# Substitutions in a minibinder against naphthalene dioxygenase ferredoxin

The starting design was a 92-residue minibinder that laid a face of beta strands against its target, naphthalene dioxygenase ferredoxin. All structures and binding changes described here were computed, not measured in the lab.

Target sequence: MSQWIAACAVDDIEQEDVARFDHEGRTFAIYRSPDDAFFATDGVCTHEKVHLADGLVMDHIIECPKHNGRFDYRTGKAQGAPVCVSLTTYTVKVEGDQVWINLD

Starting binder: DFEGLVARLTIRFADGRLFFVVADADGAVRIKVHNFRTYEGRDIRLNISRRDAERAIRSEEFALRYFLAVLRELGFNTGVPFEYTYNVVRRQ

Computed backbone of the complex, before any changes:
């Protein structure tokens, strides 16, 4: 059963940036692309126990703050060594000023 | 041709501070700061000359010296041991 969860306001995230979202003991990263699209992944990097919201967004890439782990946040795909495990992604929608995430 | 090129410098100080520095060839600079010990973070945007941006893209040594000086001017202590990475990439 699909559940849409209210995550944040659109204006809570600047363009080309990322924000943390916590829900029921889980944590996520929500991204706003340079072209104003929104995306979501698990919040914890697959390589190190650090939060991706503390990392750097450039274009469609999120760089982990601990090591040089880089992922395409639209697909979760790891962008090369040393990282090979992709991030889980979640469907996002925007209705009005509200960003919604689907955890399924 | 410098169009779309970016110098990306990451500096990790031994005291737990991390600095991401992104310098576009047009002189736009973003510095994102994270402190693993204090939960403090900053997101700094500034501009440098196109000449300096292009030099930072052509020379790893210049980029490091230049941005360490920028960090000092912004009030950060740079006298702590550090490791760093440097890459030049083209924006997509």
């Amino acid at each position: 059963m699909s559940q849409w969860i209210a995550a944040c306001a659109v204006d809570d995230i600047e363009q080309e940036d990322v924000a943390r979202f916590d829900h029921e003991g889980r944590t996520f990263a929500i991204y706003r692309s340079p072209d104003d699209a929104f995306f979501a992944t698990d919040g914890v990097c697959t390589h190190e126990k650090v939060h991706l919201a503390d990392g750097l967004v450039m274009d469609h890439i999120i760089e982990c703050p601990k090591h040089n782990g880089r992922f395409d946040y639209r697909t979760g795909k790891a962008q090369g060594a040393p990282v090979c495990v992709s991030l889980t992604t979640y469907t996002v929608k925007v209705e009005g000023d509200q960003v919604w995430i689907n955890l399924d | 041709d410098f169009e779309g090129l970016v110098a990306r410098l990451t500096i990790r100080f031994a005291d737990g501070r991390l600095f991401f520095v992104v310098a576009d060839a047009d002189g736009a600079v973003r510095i994102k700061v994270h402190n693993f010990r204090t939960y403090e973070g900053r997101d700094i945007r500034l501009n440098i000359s196109r000449r300096d941006a292009e030099r930072a893209i052509r020379s790893e040594e210049f980029a490091l010296r230049y941005f360490l000086a920028v960090l000092r001017e912004l009030g950060f202590n740079t006298g702590v041991p550090f490791e760093y990475t440097y890459n030049v990439v083209r924006r997509q």

The binder's Phe20 rested on a patch formed by target Gly55, Leu56, Glu63 and Pro65, while other nonpolar side chains met target Leu56, Met58 and Pro65. The binder's Arg30, Lys32 and Arg91 reached toward the acidic target residues Glu16, Asp17 and Asp59.

Each step modified the parent sequence, meaning the best design so far, and was compared with it. Only substitutions that improved the prediction were carried forward.

## Step 1: Arg12 to Gly and Arg91 to Glu

Binder Arg12 hydrogen-bonded to the backbone of target Pro65, and Arg91 formed salt bridges with target Glu16 and Asp59. With Gly and Glu in their places, predicted affinity fell sharply. The variant could not be placed reliably on the target. Glu91 would probably repel the acidic residues, but its effect cannot be separated from the loss of Arg12.

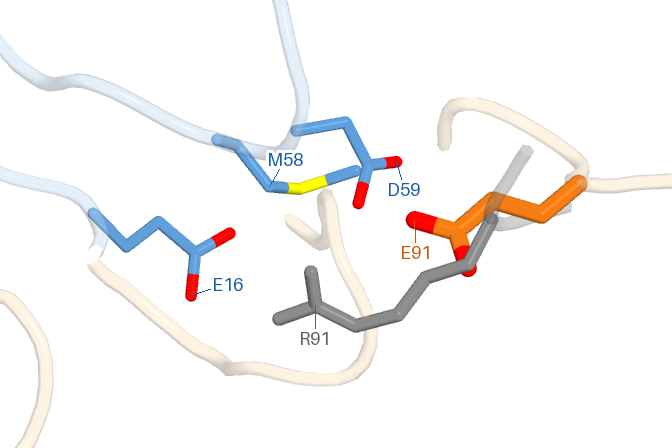
Arg91 to Glu, overlaid on the parent's pose, with the old side chain gray, the new one orange, and target Glu16, Met58 and Asp59 blue. Dashes in these pictures mark polar contacts in a single prediction; a bond that most other predictions lack is treated as absent in the text.

## Step 2: Phe20 to Trp

Binder Phe20 lay against target Gly55, Leu56, Glu63 and Pro65. The model suggested that Trp left affinity higher than before, and it joined the parent sequence. Trp20 still covered the patch and added a hydrogen bond to Glu63, while binder Arg30 gained one to the backbone of target Val57. The indole likely suited this spot by combining a broad ring with an NH donor.

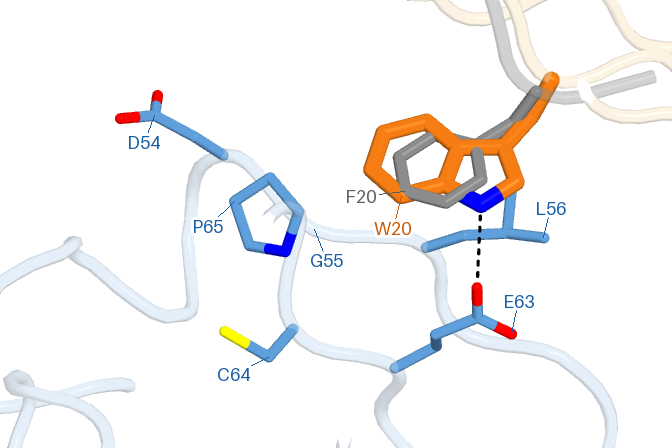
Phe20 to Trp, beside target Gly55, Leu56, Glu63 and Pro65.

## Step 3: Gln92 to Tyr

The binder's last residue, Gln92, hydrogen-bonded through its backbone to target Asp59. In the prediction, Tyr appeared to compromise binding. It leaned on target Asp59 and His60 without that bond, so accommodating the ring may have shifted the chain end.

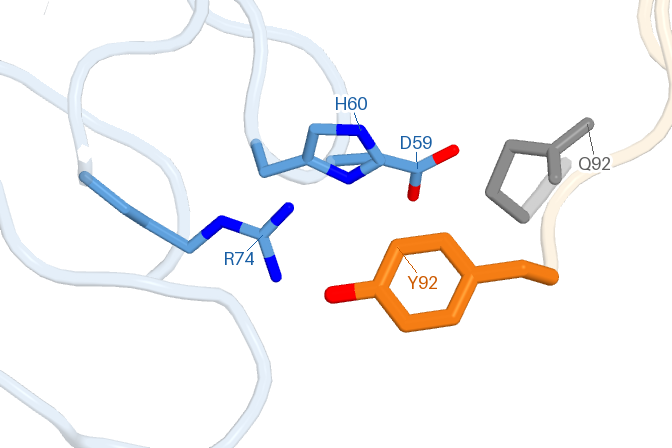
Gln92 to Tyr, with target Asp59, His60 and Arg74.

## Step 4: Arg8 to Tyr and Trp20 to Val

In the parent, binder Arg8 formed a salt bridge with target Glu63, and Trp20 covered the neighboring patch. Substituting Tyr and Val was computed to be a strongly affinity-reducing change. No dependable bound arrangement emerged. Losing both the charge pair and the large ring plausibly explains this, though neither was tested alone here.

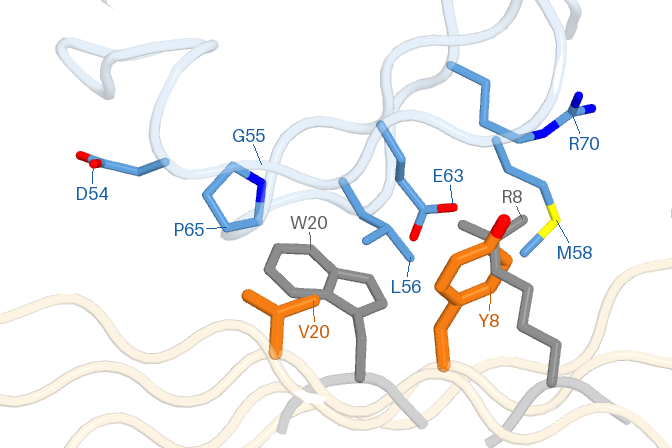
Arg8 to Tyr and Trp20 to Val, near target Leu56, Met58, Glu63 and Pro65.

## Step 5: Arg30 to His

Binder Arg30 hydrogen-bonded to the target backbone at Glu16 and Val57, paired with Asp17 and touched Leu56. Once His was introduced, the design became a weaker predicted binder. His30 only grazed Asp17 and Leu56, probably because it is shorter and mostly uncharged.

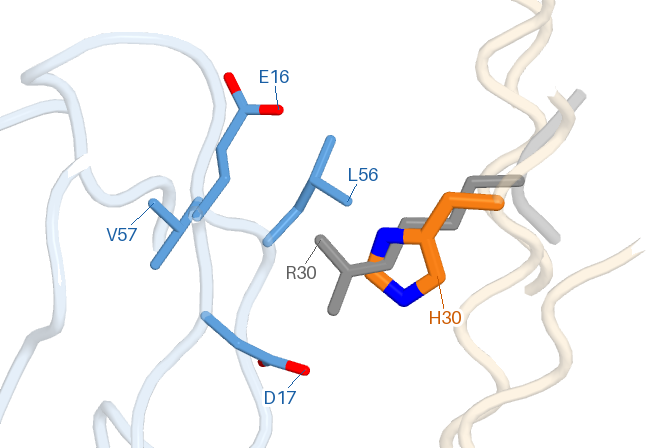
Arg30 to His, with target Glu16, Asp17, Leu56 and Val57.

## Step 6: Arg91 to Lys

Binder Arg91 bridged target Glu16 and Asp59 while lying along Met58. With Lys introduced, modelled affinity dropped steeply. Lys91 kept only the Glu16 salt bridge, and other binder contacts around Met58 rearranged. Charge alone was apparently insufficient: arginine's broad, flat guanidinium can engage neighboring acids in a way that a small amine seldom does.

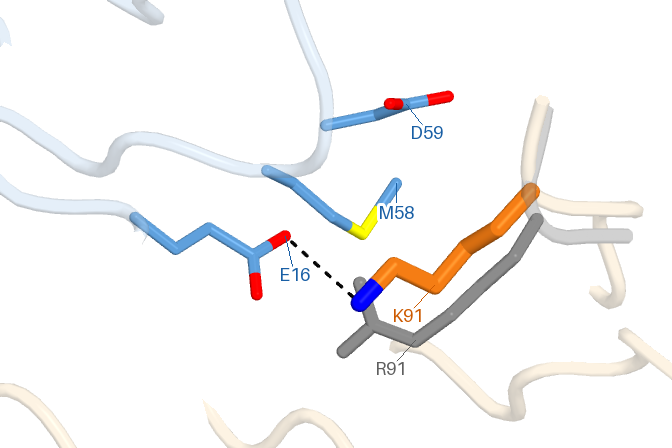
Arg91 to Lys, beside target Glu16, Met58 and Asp59.

## Step 7: Arg8 to Lys

Binder Arg8 was paired with target Glu63. The model put affinity higher with Lys, which was carried forward. The salt bridge remained, and binder Trp20 now nestled against Glu63 as well as bonding to it. The slimmer side chain may have left the ring more room.

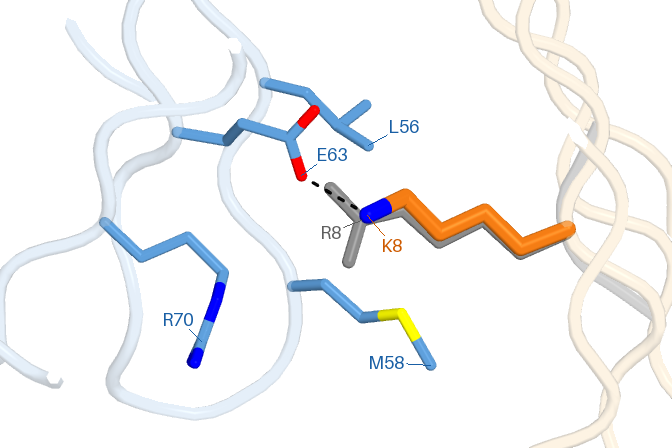
Arg8 to Lys, with target Leu56, Met58, Glu63 and Arg70.

## Step 8: Lys32 to Arg

Binder Lys32 donated hydrogen bonds to the backbone of target Ala53 and Gly55, and rested against Gly55 and Leu56. As computed, Arg appeared to compromise binding severely. It kept the hydrogen bonds but lost the close fit. Elsewhere, binder Arg12 let go of target Pro65, and binder Arg91 lost its salt bridge to target Asp59, suggesting that the bulkier group disturbed the wider interface.

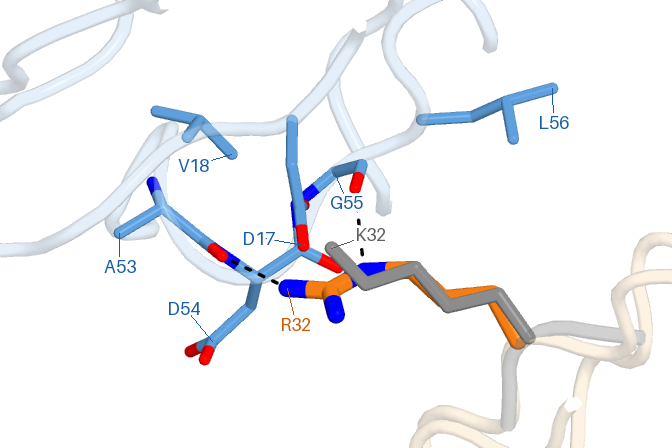
Lys32 to Arg, near target Asp17, Ala53, Gly55 and Leu56.

## Step 9: Trp20 to Leu

Binder Trp20 spanned target Gly55, Leu56, Glu63 and Pro65. The Leu variant was predicted to reduce affinity greatly. Leu20 reached only Gly55, and binder Phe36 came away from target Pro65 and Lys66. A small branched side chain probably could not cover so wide a patch.

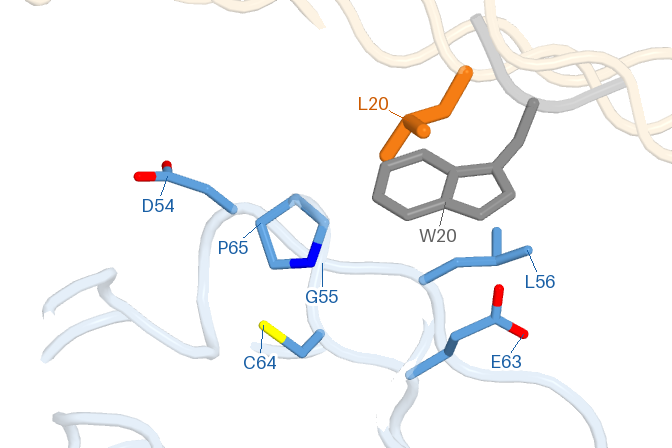
Trp20 to Leu, with target Gly55, Leu56, Glu63 and Pro65.

## Step 10: Arg30 to Lys and Gly41 to Ser

Binder Arg30 held the target backbone at Glu16 and Val57 and paired with Asp17, while Gly41 had no lasting contact. Once Lys and Ser were introduced, the design became a tighter binder in the model, and both entered the parent sequence.

Lys30 kept the backbone bonds and moved its salt bridge to target Glu16. Ser41 hydrogen-bonded to target Asp54, and binder Arg45 engaged target Asp17 and the Gln15 backbone. The richer polar network likely helped, but neither substitution can take sole credit.

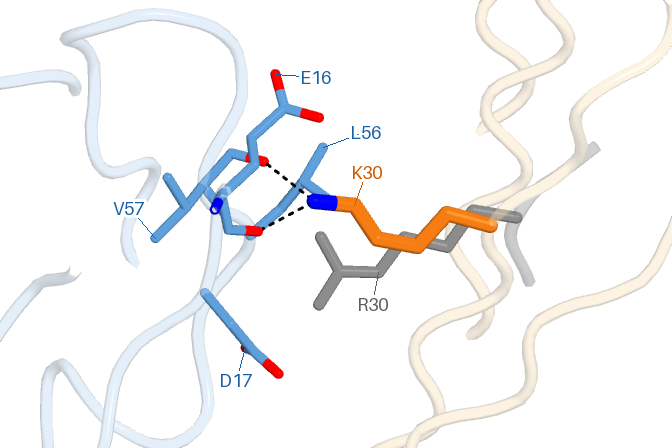
Arg30 to Lys, beside target Glu16, Asp17, Leu56 and Val57.

## Step 11: Lys30 to His and Lys32 to Leu

Both binder lysines bonded to target backbone, Lys30 at Glu16 and Val57, and Lys32 at Ala53 and Gly55. With His and Leu introduced, predicted affinity plunged. The model found no trustworthy placement, plausibly because the pair removed long, charged donors from an acidic interface.

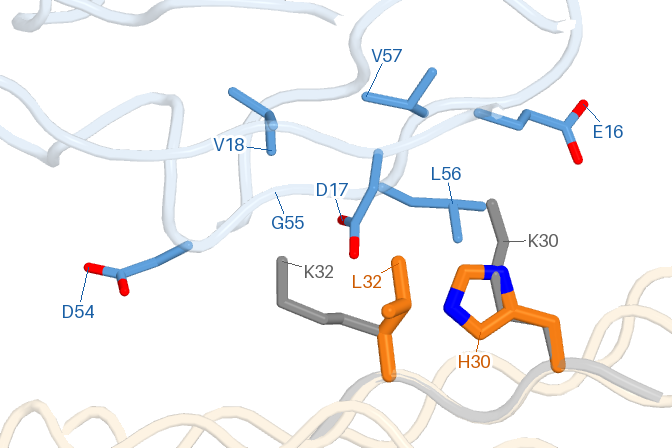
Lys30 to His and Lys32 to Leu, overlaid on the parent's pose, with target Glu16, Asp17, Gly55 and Val57.

## Step 12: Trp20 to Met

Binder Trp20 now touched target Cys64 along with its earlier partners. The model suggested that Met left affinity far lower. Met20 reached target Gly55, Leu56 and Glu63 but missed Cys64 and Pro65, and the Glu63 hydrogen bond disappeared. A flexible hydrophobic chain seemed a poor substitute for a flat ring.

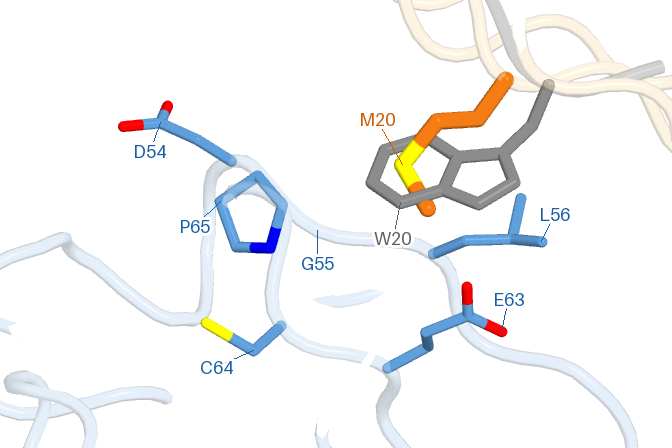
Trp20 to Met, with target Gly55, Leu56, Glu63, Cys64 and Pro65.

## Step 13: Ala28 to Arg and Pro81 to Asp

Neither binder residue was in regular contact with the target. In the prediction, Arg and Asp together appeared neutral, and they were not kept. The new side chains also stayed clear of the target, which probably explains why little changed.

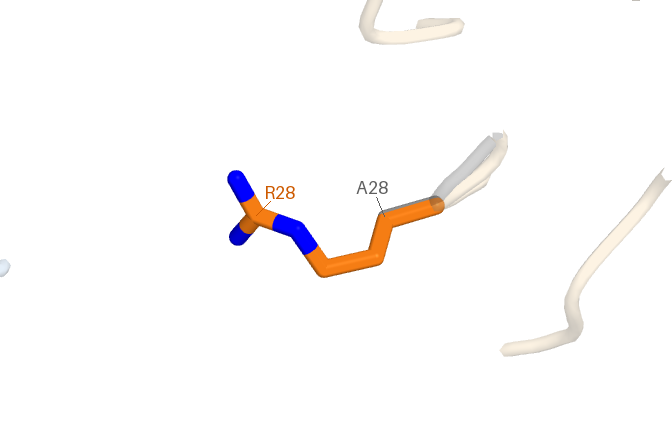
Ala28 to Arg, with no target residue near enough to draw.

## Step 14: Phe36 to Pro

From a binder loop, Phe36 leaned on target Pro65 and Lys66. Pro was computed to be an affinity-reducing change. It made no consistent contact, presumably lacking the reach of the phenyl ring.

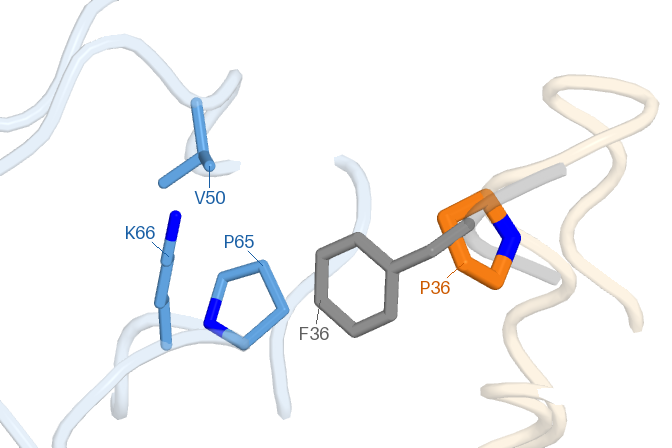
Phe36 to Pro, near target Val50, Pro65 and Lys66.

## Step 15: Lys8 to Met

Binder Lys8 formed a salt bridge with target Glu63. Once Met replaced it, the design was expected to bind more weakly. Met8 settled against target Met58 instead, a nonpolar contact that apparently did not repay the lost charge pair.

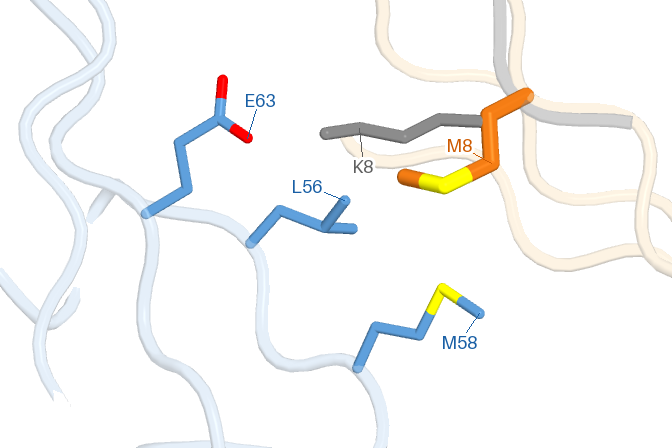
Lys8 to Met, with target Leu56, Met58 and Glu63.

## Step 16: His34 to Phe

Binder His34 sat against target Asp54. With Phe introduced, predicted affinity held roughly steady, so His stayed. Phe34 touched Asp54 and also target Pro65. Either ring seemed adequate, and the contacts do not explain why the extra one brought no gain.

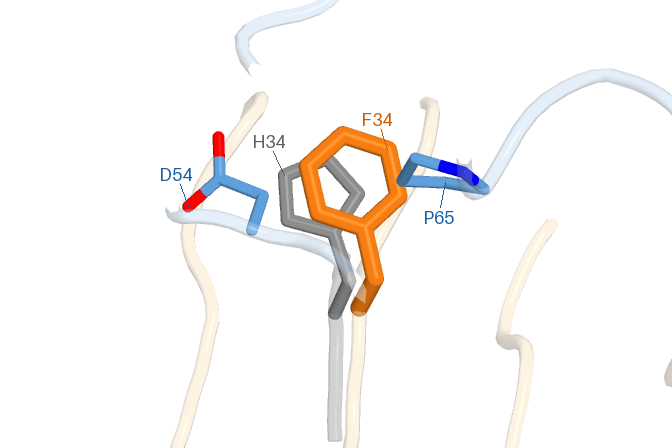
His34 to Phe, beside target Asp54 and Pro65.

## Step 17: Arg91 to Asn

Binder Arg91 still linked target Glu16, Met58 and Asp59. The model placed affinity much lower with Asn. The new residue merely brushed Glu16 and Met58, and binder Lys30 lost its salt bridge to Glu16 as well. Asn likely lacked both the length and the charge for this site.

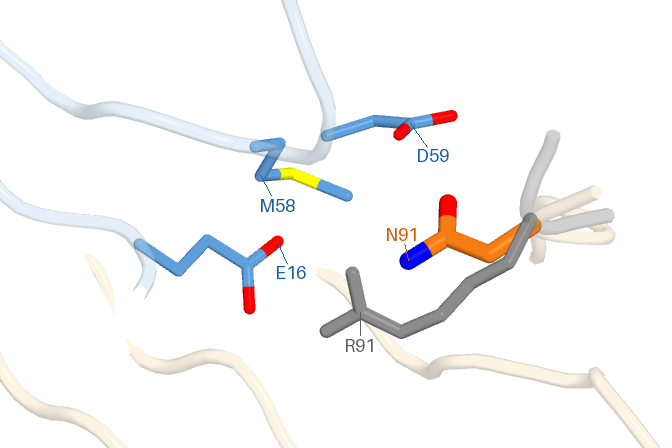
Arg91 to Asn, with target Glu16, Met58 and Asp59.

## Step 18: Asp43 to Thr

Binder Asp43 lay close to target Asp17, another negative charge. As modelled, Thr appeared to boost binding, and it was kept. Thr43 touched and hydrogen-bonded to Asp17, while binder Arg45 gained a salt bridge with target Glu14. The substitution probably turned a repulsion into a favorable contact.

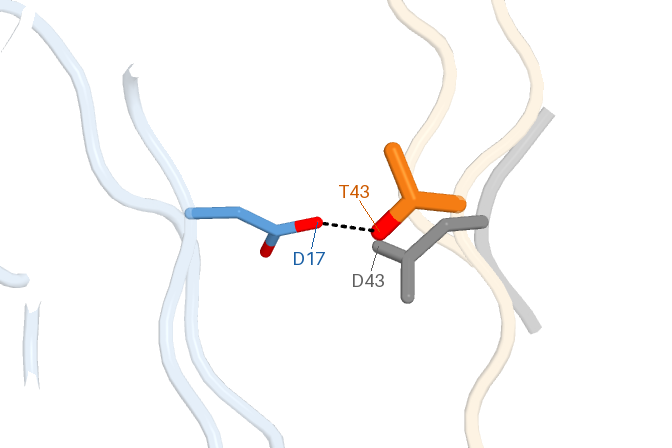
Asp43 to Thr, beside target Asp17.

## Step 19: Ser41 to His

Binder Ser41 rested against target Asp54 and hydrogen-bonded to it. The His variant was predicted to reduce affinity. His41 still touched Asp54 but made no hydrogen bond, suggesting that the small hydroxyl was better positioned for the carboxylate.

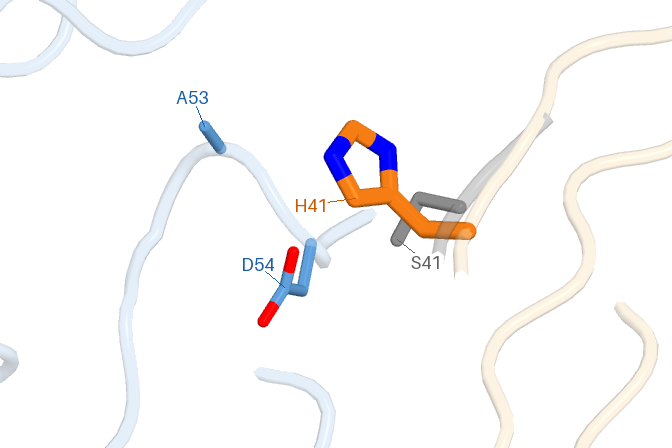
Ser41 to His, with target Ala53 and Asp54.

## The final design

The best design was the parent sequence from step 18, which carried Arg8 to Lys, Phe20 to Trp, Arg30 to Lys, Gly41 to Ser and Asp43 to Thr. Its predicted binding ranked far above that of the start, and its interface was modelled with confidence.

Final binder: DFEGLVAKLTIRFADGRLFWVVADADGAVKIKVHNFRTYESRTIRLNISRRDAERAIRSEEFALRYFLAVLRELGFNTGVPFEYTYNVVRRQ

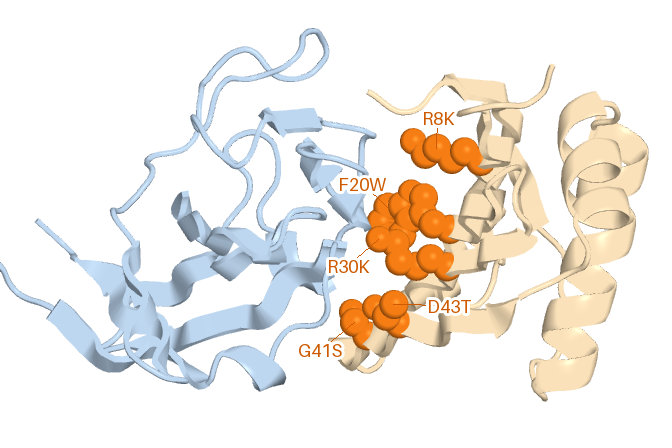
The whole final complex, with the target pale blue, the binder pale orange, and side chains that differ from the start as orange spheres.

## What this target wants from a binder

The predictions favored a broad aromatic ring with a hydrogen bond donor at binder position 20, where Trp covered target Gly55, Leu56 and Pro65 and bonded to Glu63. Phe at position 36 added useful cover over Pro65.

Around that center, they favored positive side chains of particular shapes. Binder position 91 preferred Arg between target Glu16 and Asp59. Lys did best at position 8, facing target Glu63, and at position 32, against the target backbone. Position 30 called for a long, charged donor, with Lys in the best design. Small hydroxyl side chains suited binder positions 41 and 43, opposite target Asp54 and Asp17, although Ser41 was only introduced alongside Lys30.

The predictions argued against aliphatic residues at position 20, short or neutral replacements for the interface's charged anchors, and acids facing the target's own. They also warned against treating Arg and Lys as interchangeable, since the same swap helped at position 8 and was very costly at position 91.